# Design review: a nanobody against a Betaproteobacteria cell wall assembly protein

Target, cell wall assembly protein: MPFDLNERYVAEAEAKLGAVLPASYRSAMMVANGGEIAVGAEDWFLYPILDQSDKRRIARTCNDIVAETKTQAEQANFPSHAVALGNNGAGDQLLFLRAGDAFEPSVYVWSHETGELTRVVVDFGRLERL

Starting nanobody, numbered sequentially: EVQLVESGGGLVQPGGSLRLSCAASGFTFSKYYMSWVRQAPGKGLEWIGRISTSGRAVYNPSLKSLVTISRDNSKNTLYLQMNSLRAEDTATYYCATVPTHNQPDAEIYWGQGTTVTVSS

Predicted complex (target, then binder):
Amino acid sequence: MPFDLNERYVAEAEAKLGAVLPASYRSAMMVANGGEIAVGAEDWFLYPILDQSDKRRIARTCNDIVAETKTQAEQANFPSHAVALGNNGAGDQLLFLRAGDAFEPSVYVWSHETGELTRVVVDFGRLERL
Amino acid sequence: EVQLVESGGGLVQPGGSLRLSCAASGFTFSKYYMSWVRQAPGKGLEWIGRISTSGRAVYNPSLKSLVTISRDNSKNTLYLQMNSLRAEDTATYYCATVPTHNQPDAEIYWGQGTTVTVSS
Repeated sequence: MPFDLNERYVAEAEAKLGAVLPASYRSAMMVANGGEIAVGAEDWFLYPILDQSDKRRIARTCNDIVAETKTQAEQANFPSHAVALGNNGAGDQLLFLRAGDAFEPSVYVWSHETGELTRVVVDFGRLERL
Repeated sequence: EVQLVESGGGLVQPGGSLRLSCAASGFTFSKYYMSWVRQAPGKGLEWIGRISTSGRAVYNPSLKSLVTISRDNSKNTLYLQMNSLRAEDTATYYCATVPTHNQPDAEIYWGQGTTVTVSS
């Protein structure tokens, strides 16, 4: 079960990413930091935002969106202006795409095999948290 | 019983290097992701990095150029190499197991910590 999340750690992640995260995503992660989410017919795993408030939270959240984005950025086809939000267990990623100082609210699926981006919703808040 | 025991701490001069070890027992070390975390006096906890079962490490970006995490699965030992140490690296350093997203309720084991003091 995901823990809640203090907004200070969302702000820390935004500072590391260089852009503001969409409001619906910020609110969702502050209530439940990580967990599973339904995208179409599949269940996806969300990366948490790093929470350094205590030992248990650090250990549960150290595979966070910043660290995982850096890992995914090593792949040649991964968009340079993206943040990785989660995966489907097969290598594909959920993304936000950056525009200037903010991430746009649309959520994309990136195929690790083809590099194709597909918009799946116009706002993270429309996805069903499981 | 599960044990994680950190060692290798002590007093070191600024600019120096130090290697910390974390000896694991009581579980199948090679099956666990592992992490290093530190806590400076008067500060909160700071995640340093994590290492996969195969030895691939991911680091806190603010510390990446200063540290290297490695593991030796045959010796059940996790390592933290620290270089170019500064006074602000003075802290207690802990190792811990990392739950994966597949097993988010897995028990988290922590060591008691080893203290590094960087001082002239």

Every structure and outcome here reflects a computed prediction, not a laboratory measurement.

## CDR2 and the flanks of CDR3

The first mutant combined R50E, R56D and P104Y, and left the parent sequence as by far the better predicted binder. Binder R50 and R56 had formed salt bridges with target E68 and E74, while the P104 backbone hydrogen-bonded to target R60. The mutant could not be placed reliably. Repulsion between acidic side chains was a plausible cause, though P104Y may have contributed.

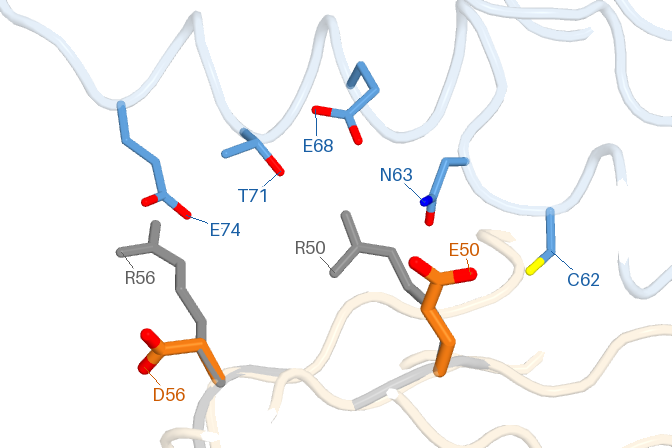
R50E and R56D laid onto the parent pose near target N63, E68 and E74, with old side chains gray, new ones orange and target residues blue. These views use one predicted model apiece and draw its polar contacts as dashes; the text follows the consensus of the predictions, so the two can differ.

Predicted affinity after V98I and I108P turned out about the same, and neither was kept. I98 lay against target C62 as valine had, while P108 held target A59 and exchanged target R60 for R56. Binder E107 gained a salt bridge to that arginine, but binder P99 lost target R60, suggesting an even trade.

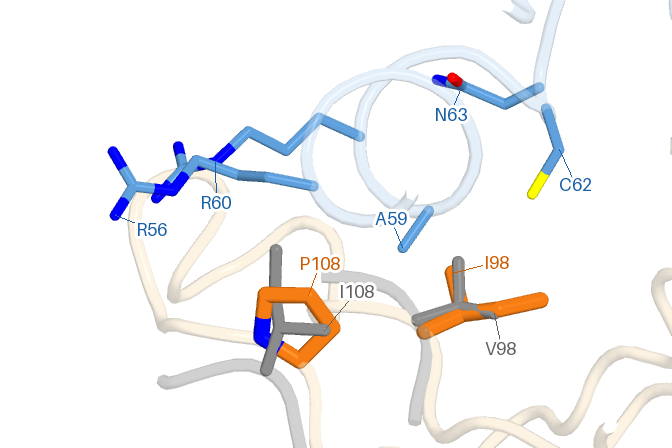
V98I and I108P beside target R56, A59, R60 and C62.

With V98T and Q103N introduced, the computed verdict was improvement, and this mutant became the parent sequence. Threonine, a polar counterpart of valine, stayed against target C62, and residue 103 made no lasting contact before or after. Binder R50 moved its hydrogen bond from target N63 to the C62 backbone, and binder P61 reached target V66. Neither mutation could be credited alone.

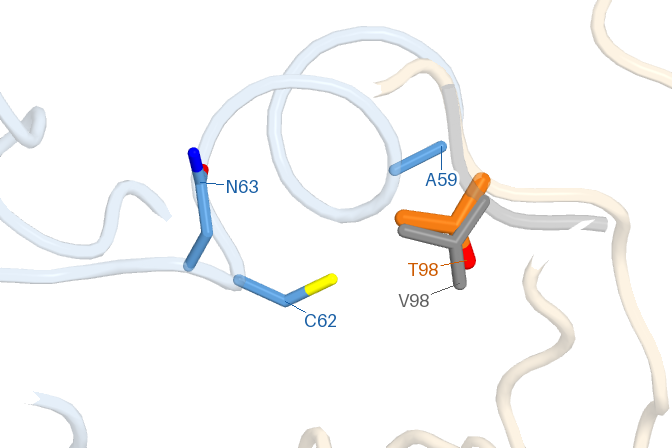
V98T beside target A59, C62 and N63.

T98M with H101Y made the nanobody bind worse in the prediction, and both were dropped. M98 touched target N63 as well as C62, and Y101 rested on target F45 and N87, where histidine had only grazed F45. These added contacts did not explain the decline.

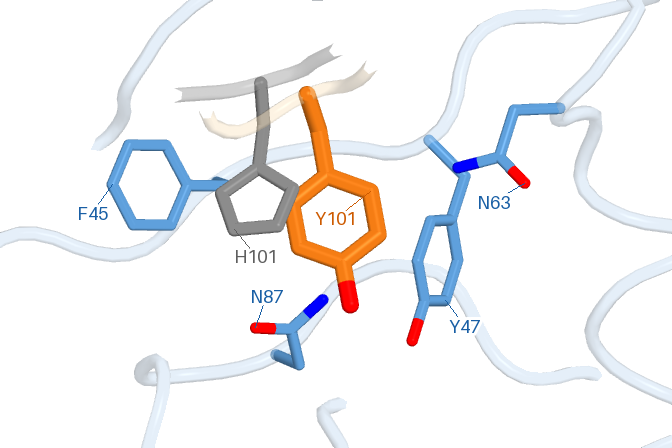
H101Y near target F45, Y47 and N87.

For S35Y with R50Y, the modelled verdict was strongly unfavorable. In the parent sequence, S35 skimmed target C62, while R50 bonded to the C62 backbone and paired with target E68. No dependable complex emerged, perhaps because the aromatic rings crowded this patch.

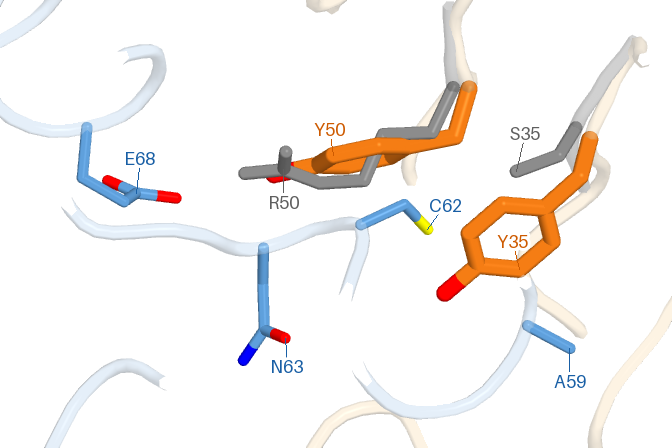
S35Y and R50Y laid onto the parent pose near target C62, N63 and E68.

The mutant carrying T98V and I108F was expected to bind far less tightly than the parent sequence. T98 had sat against target C62 and I108 against target A59 and R60, but the new arrangement was uncertain. Since the starting design had accommodated V98, suspicion fell on the bulky F108.

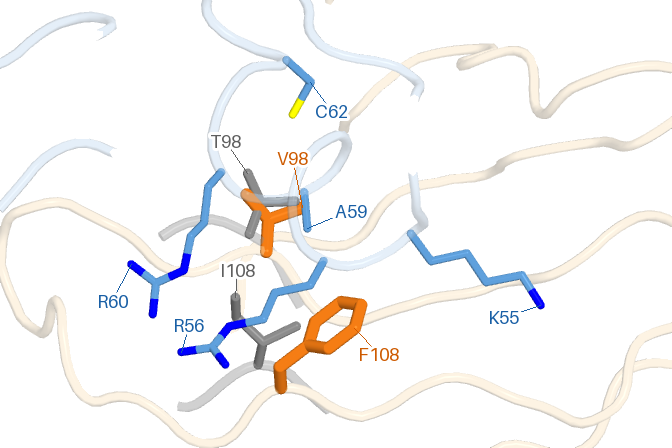
T98V and I108F near target R56, A59, R60 and C62.

After S35P and T97N, the parent sequence remained the better predicted binder. P35 pressed more closely on target C62, and N97 only brushed target A59, as threonine had. Binder T98 and W110 gained contacts with A59, but binder W47, R50 and P61 lost contacts with target A67, C62 and V66, respectively. Proline, which lacks a backbone NH, may have disturbed the strand carrying it.

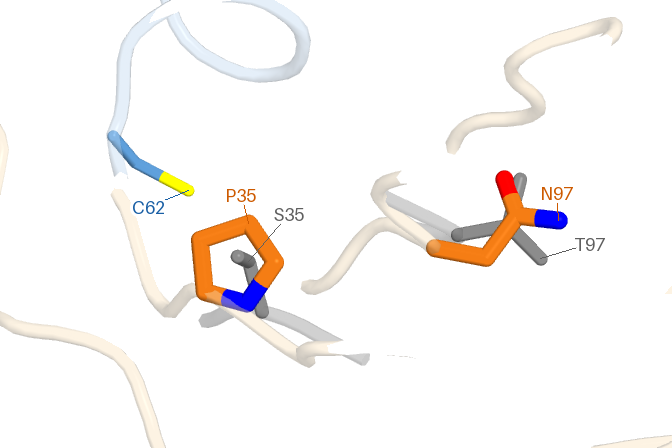
S35P and T97N with target C62.

Computed affinity following S35N, R50K and I108W came out far lower. The parent's contacts at these positions, with target A59, R60, C62, N63 and E68, gave way to no trustworthy binding mode. An aromatic residue at 108 was again suspect, although the other mutations could not be cleared.

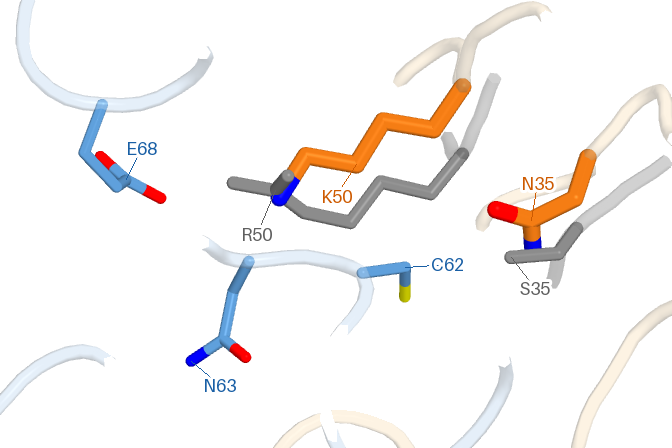
S35N and R50K near target C62, N63 and E68.

## The CDR3 loop and accompanying CDR2 positions

When R50G and N102P were introduced, the prediction was improved binding, and both were carried forward. Glycine gave up the arginine's contacts with target C62, N63 and E68, and residue 102 had no stable partner in either form. Binder T98 gained target A59, which hardly explained the result. Proline may have stiffened CDR3 in a useful shape, and the E68 salt bridge appeared dispensable here.

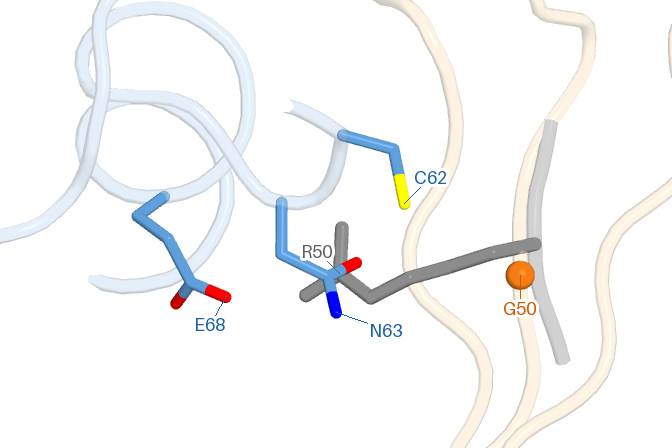
R50G opposite target C62, N63 and E68.

S52Q, A106Y and I108P together made the nanobody a far better predicted binder and gave the next parent sequence. Residue 52 still had no settled contact. Where alanine had just reached target R60, Y106 hydrogen-bonded to it through its own backbone and lay against target A59. P108 again exchanged target R60 for R56 while keeping A59.

Further along the loop, binder P102 met target Y47, binder P104 met target P2, and binder D105 bonded to the target M1 backbone. Binder P99 and H101 released target A59 and F45. This suggested a reseating of CDR3 that I108P, part of a neutral mutant earlier, probably did not achieve unaided.

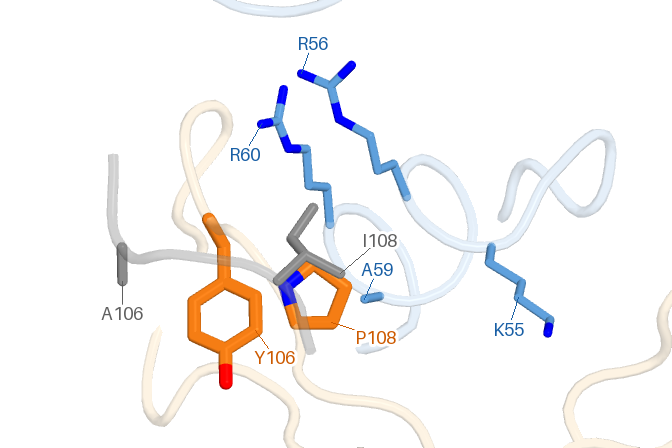
A106Y and I108P beside target R56, A59 and R60.

For R56L with P108D, the predicted effect was heavily unfavorable, and the parent sequence stood. Binder R56 had hydrogen-bonded to target T71, and P108 had rested on target R56 and A59. The mutant found no convincing placement. Leucine's inability to form that bond, or the cost of burying aspartate against the helix, could have been responsible.

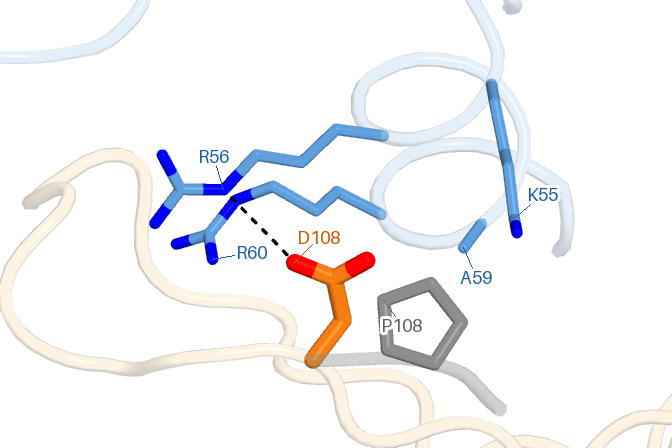
P108D near target K55, R56, A59 and R60.

The V58Y and P102Y mutant was modelled as binding much less tightly than the parent sequence. Residue 58 stayed marginal, grazing target C62 and A67 instead of A67 and T71. Y102 left target Y47 for P2, G34, P48 and R60 and bonded to the target N33 backbone, while binder D105 lost target M1. The wider reach may not have repaid the loss of proline's rigidity.

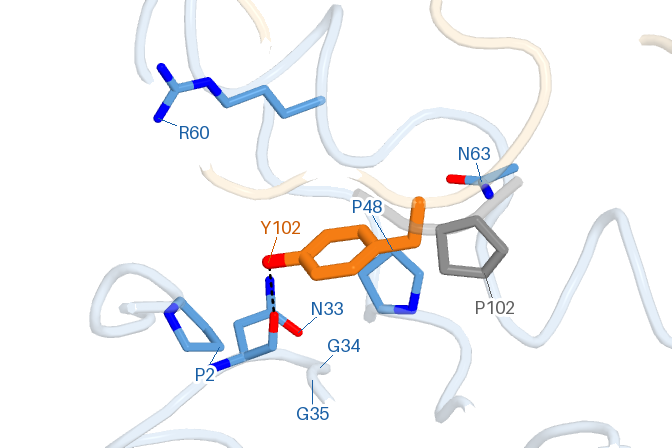
P102Y among target P2, N33, G34, P48 and R60.

With P99Q, P102K and P104A, the parent sequence stayed far ahead in predicted binding. Q99 lost proline's backbone hydrogen bond to target N63, and K102 lost target Y47. P104 had engaged target M1, P2 and R60, whereas alanine only skimmed M1 and R60. Binder D105 and E107 also lost their links to target M1 and R60, consistent with a loop that relied on its prolines for shape.

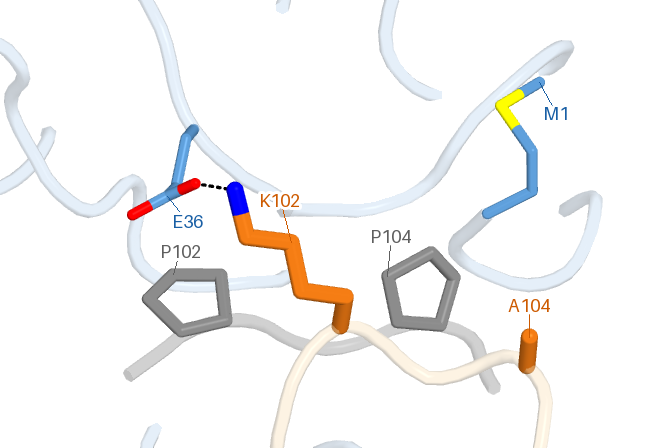
P102K and P104A near target M1 and E36, with the parent laid onto the mutant pose.

Expected affinity after P99V and P104Q was much lower. V99 lost the bond to target N63 and merely brushed A59 and R60. Q104 kept its backbone bond to target R60 but no longer lay against M1 and P2. Binder P102 and D105, though unchanged, let go of target Y47 and M1, again pointing to loop shape.

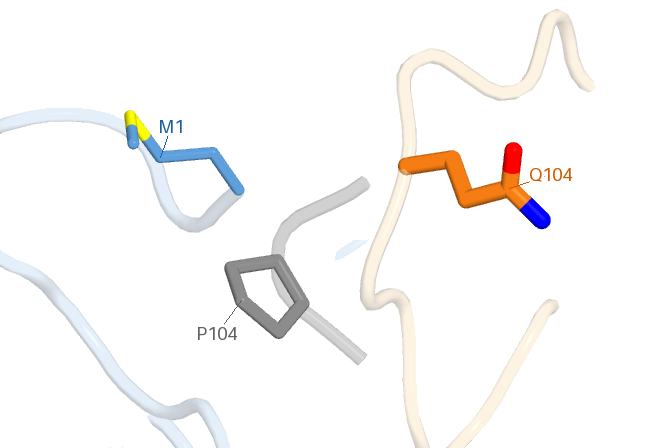
P104Q near target M1, with the parent laid onto the mutant pose.

Once Y106W and E107D were introduced, the computed verdict was severe impairment. W106 lost tyrosine's hold on target A59 and its backbone bond to R60. The shorter D107 paired with target R56 but no longer with R60. Binder contacts with target M1, P2 and Y47 also disappeared, so even conservative mutations seemed able to unseat the loop.

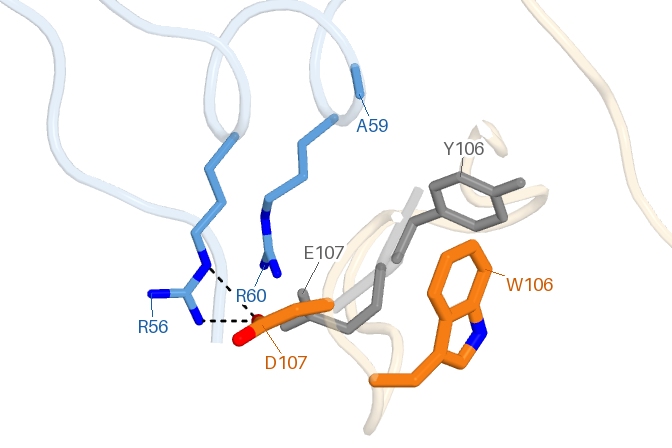
Y106W and E107D beside target R56, A59 and R60.

R56K with P104Y made the nanobody bind far worse in the model. Binder K56 traded a hydrogen bond to target T71 for a salt bridge with E74. Y104 kept target P2 and R60, reached G34, and bonded to the target G35 and L46 backbones. However, binder P102 and D105 lost target Y47 and M1, suggesting that the larger ring displaced its neighbors.

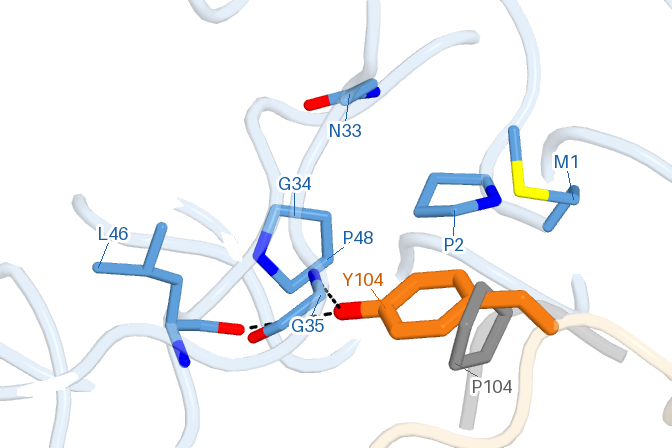
P104Y among target M1, P2, G34, G35 and L46.

## The patch around target C62

For G50R with T98V, the predicted verdict was favorable, and both reversions were kept. Unlike glycine, R50 bonded to the target C62 backbone, lay against N63 and paired with E68. V98 retained threonine's contacts with target A59 and C62, and binder P61 gained target K16. The restored arginine was an appealing explanation, but its removal had also accompanied a gain, and neither step isolated it.

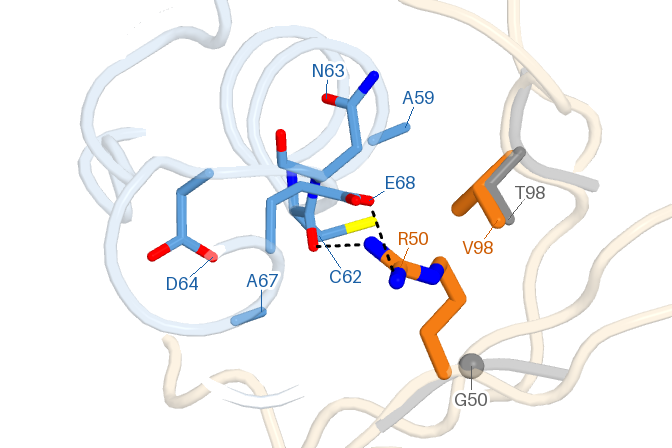
G50R and T98V near target A59, C62, N63 and E68.

## The whole interface

That last mutant was the best overall, predicted to bind far better than the starting design, with a confidently modelled interface. It differed from the start by S52Q, N102P, Q103N, A106Y and I108P.

Final nanobody: EVQLVESGGGLVQPGGSLRLSCAASGFTFSKYYMSWVRQAPGKGLEWIGRIQTSGRAVYNPSLKSLVTISRDNSKNTLYLQMNSLRAEDTATYYCATVPTHPNPDYEPYWGQGTTVTVSS

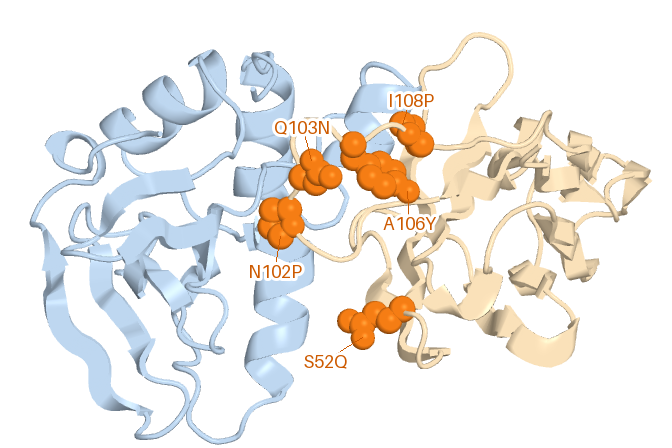
The final complex, with the target pale blue, the binder pale orange and side chains that differ from the start as orange spheres.

The predictions favored a largely nonpolar binder surface against the target stretch from D54 to C62. Framework V37, L45, W47, Y94 and W110 supplied much of it and were never varied. Beside them, compact side chains suited the binder: valine or threonine at 98, and proline at 108.

In CDR3, the favored arrangement kept prolines at 99, 102 and 104, with P102 on target F45 and Y47 and P104 on target P2. Binder D105 bonded to the target M1 backbone, the binder P104 and Y106 backbones held target R60, and glutamate at 107 reached target R56 and R60. In CDR2, arginines at 50 and 56 complemented target E68 and E74, although R50 was not essential.

The predictions disfavored mutants with acidic residues at binder 50 and 56, replacements for S35, aromatics or aspartate at 108, Y106W with E107D, or substitutions of the CDR3 prolines. All were tested in combination, so individual blame remained an inference. Extra contacts from larger side chains did not help when the loop lost its hold on target M1 and Y47.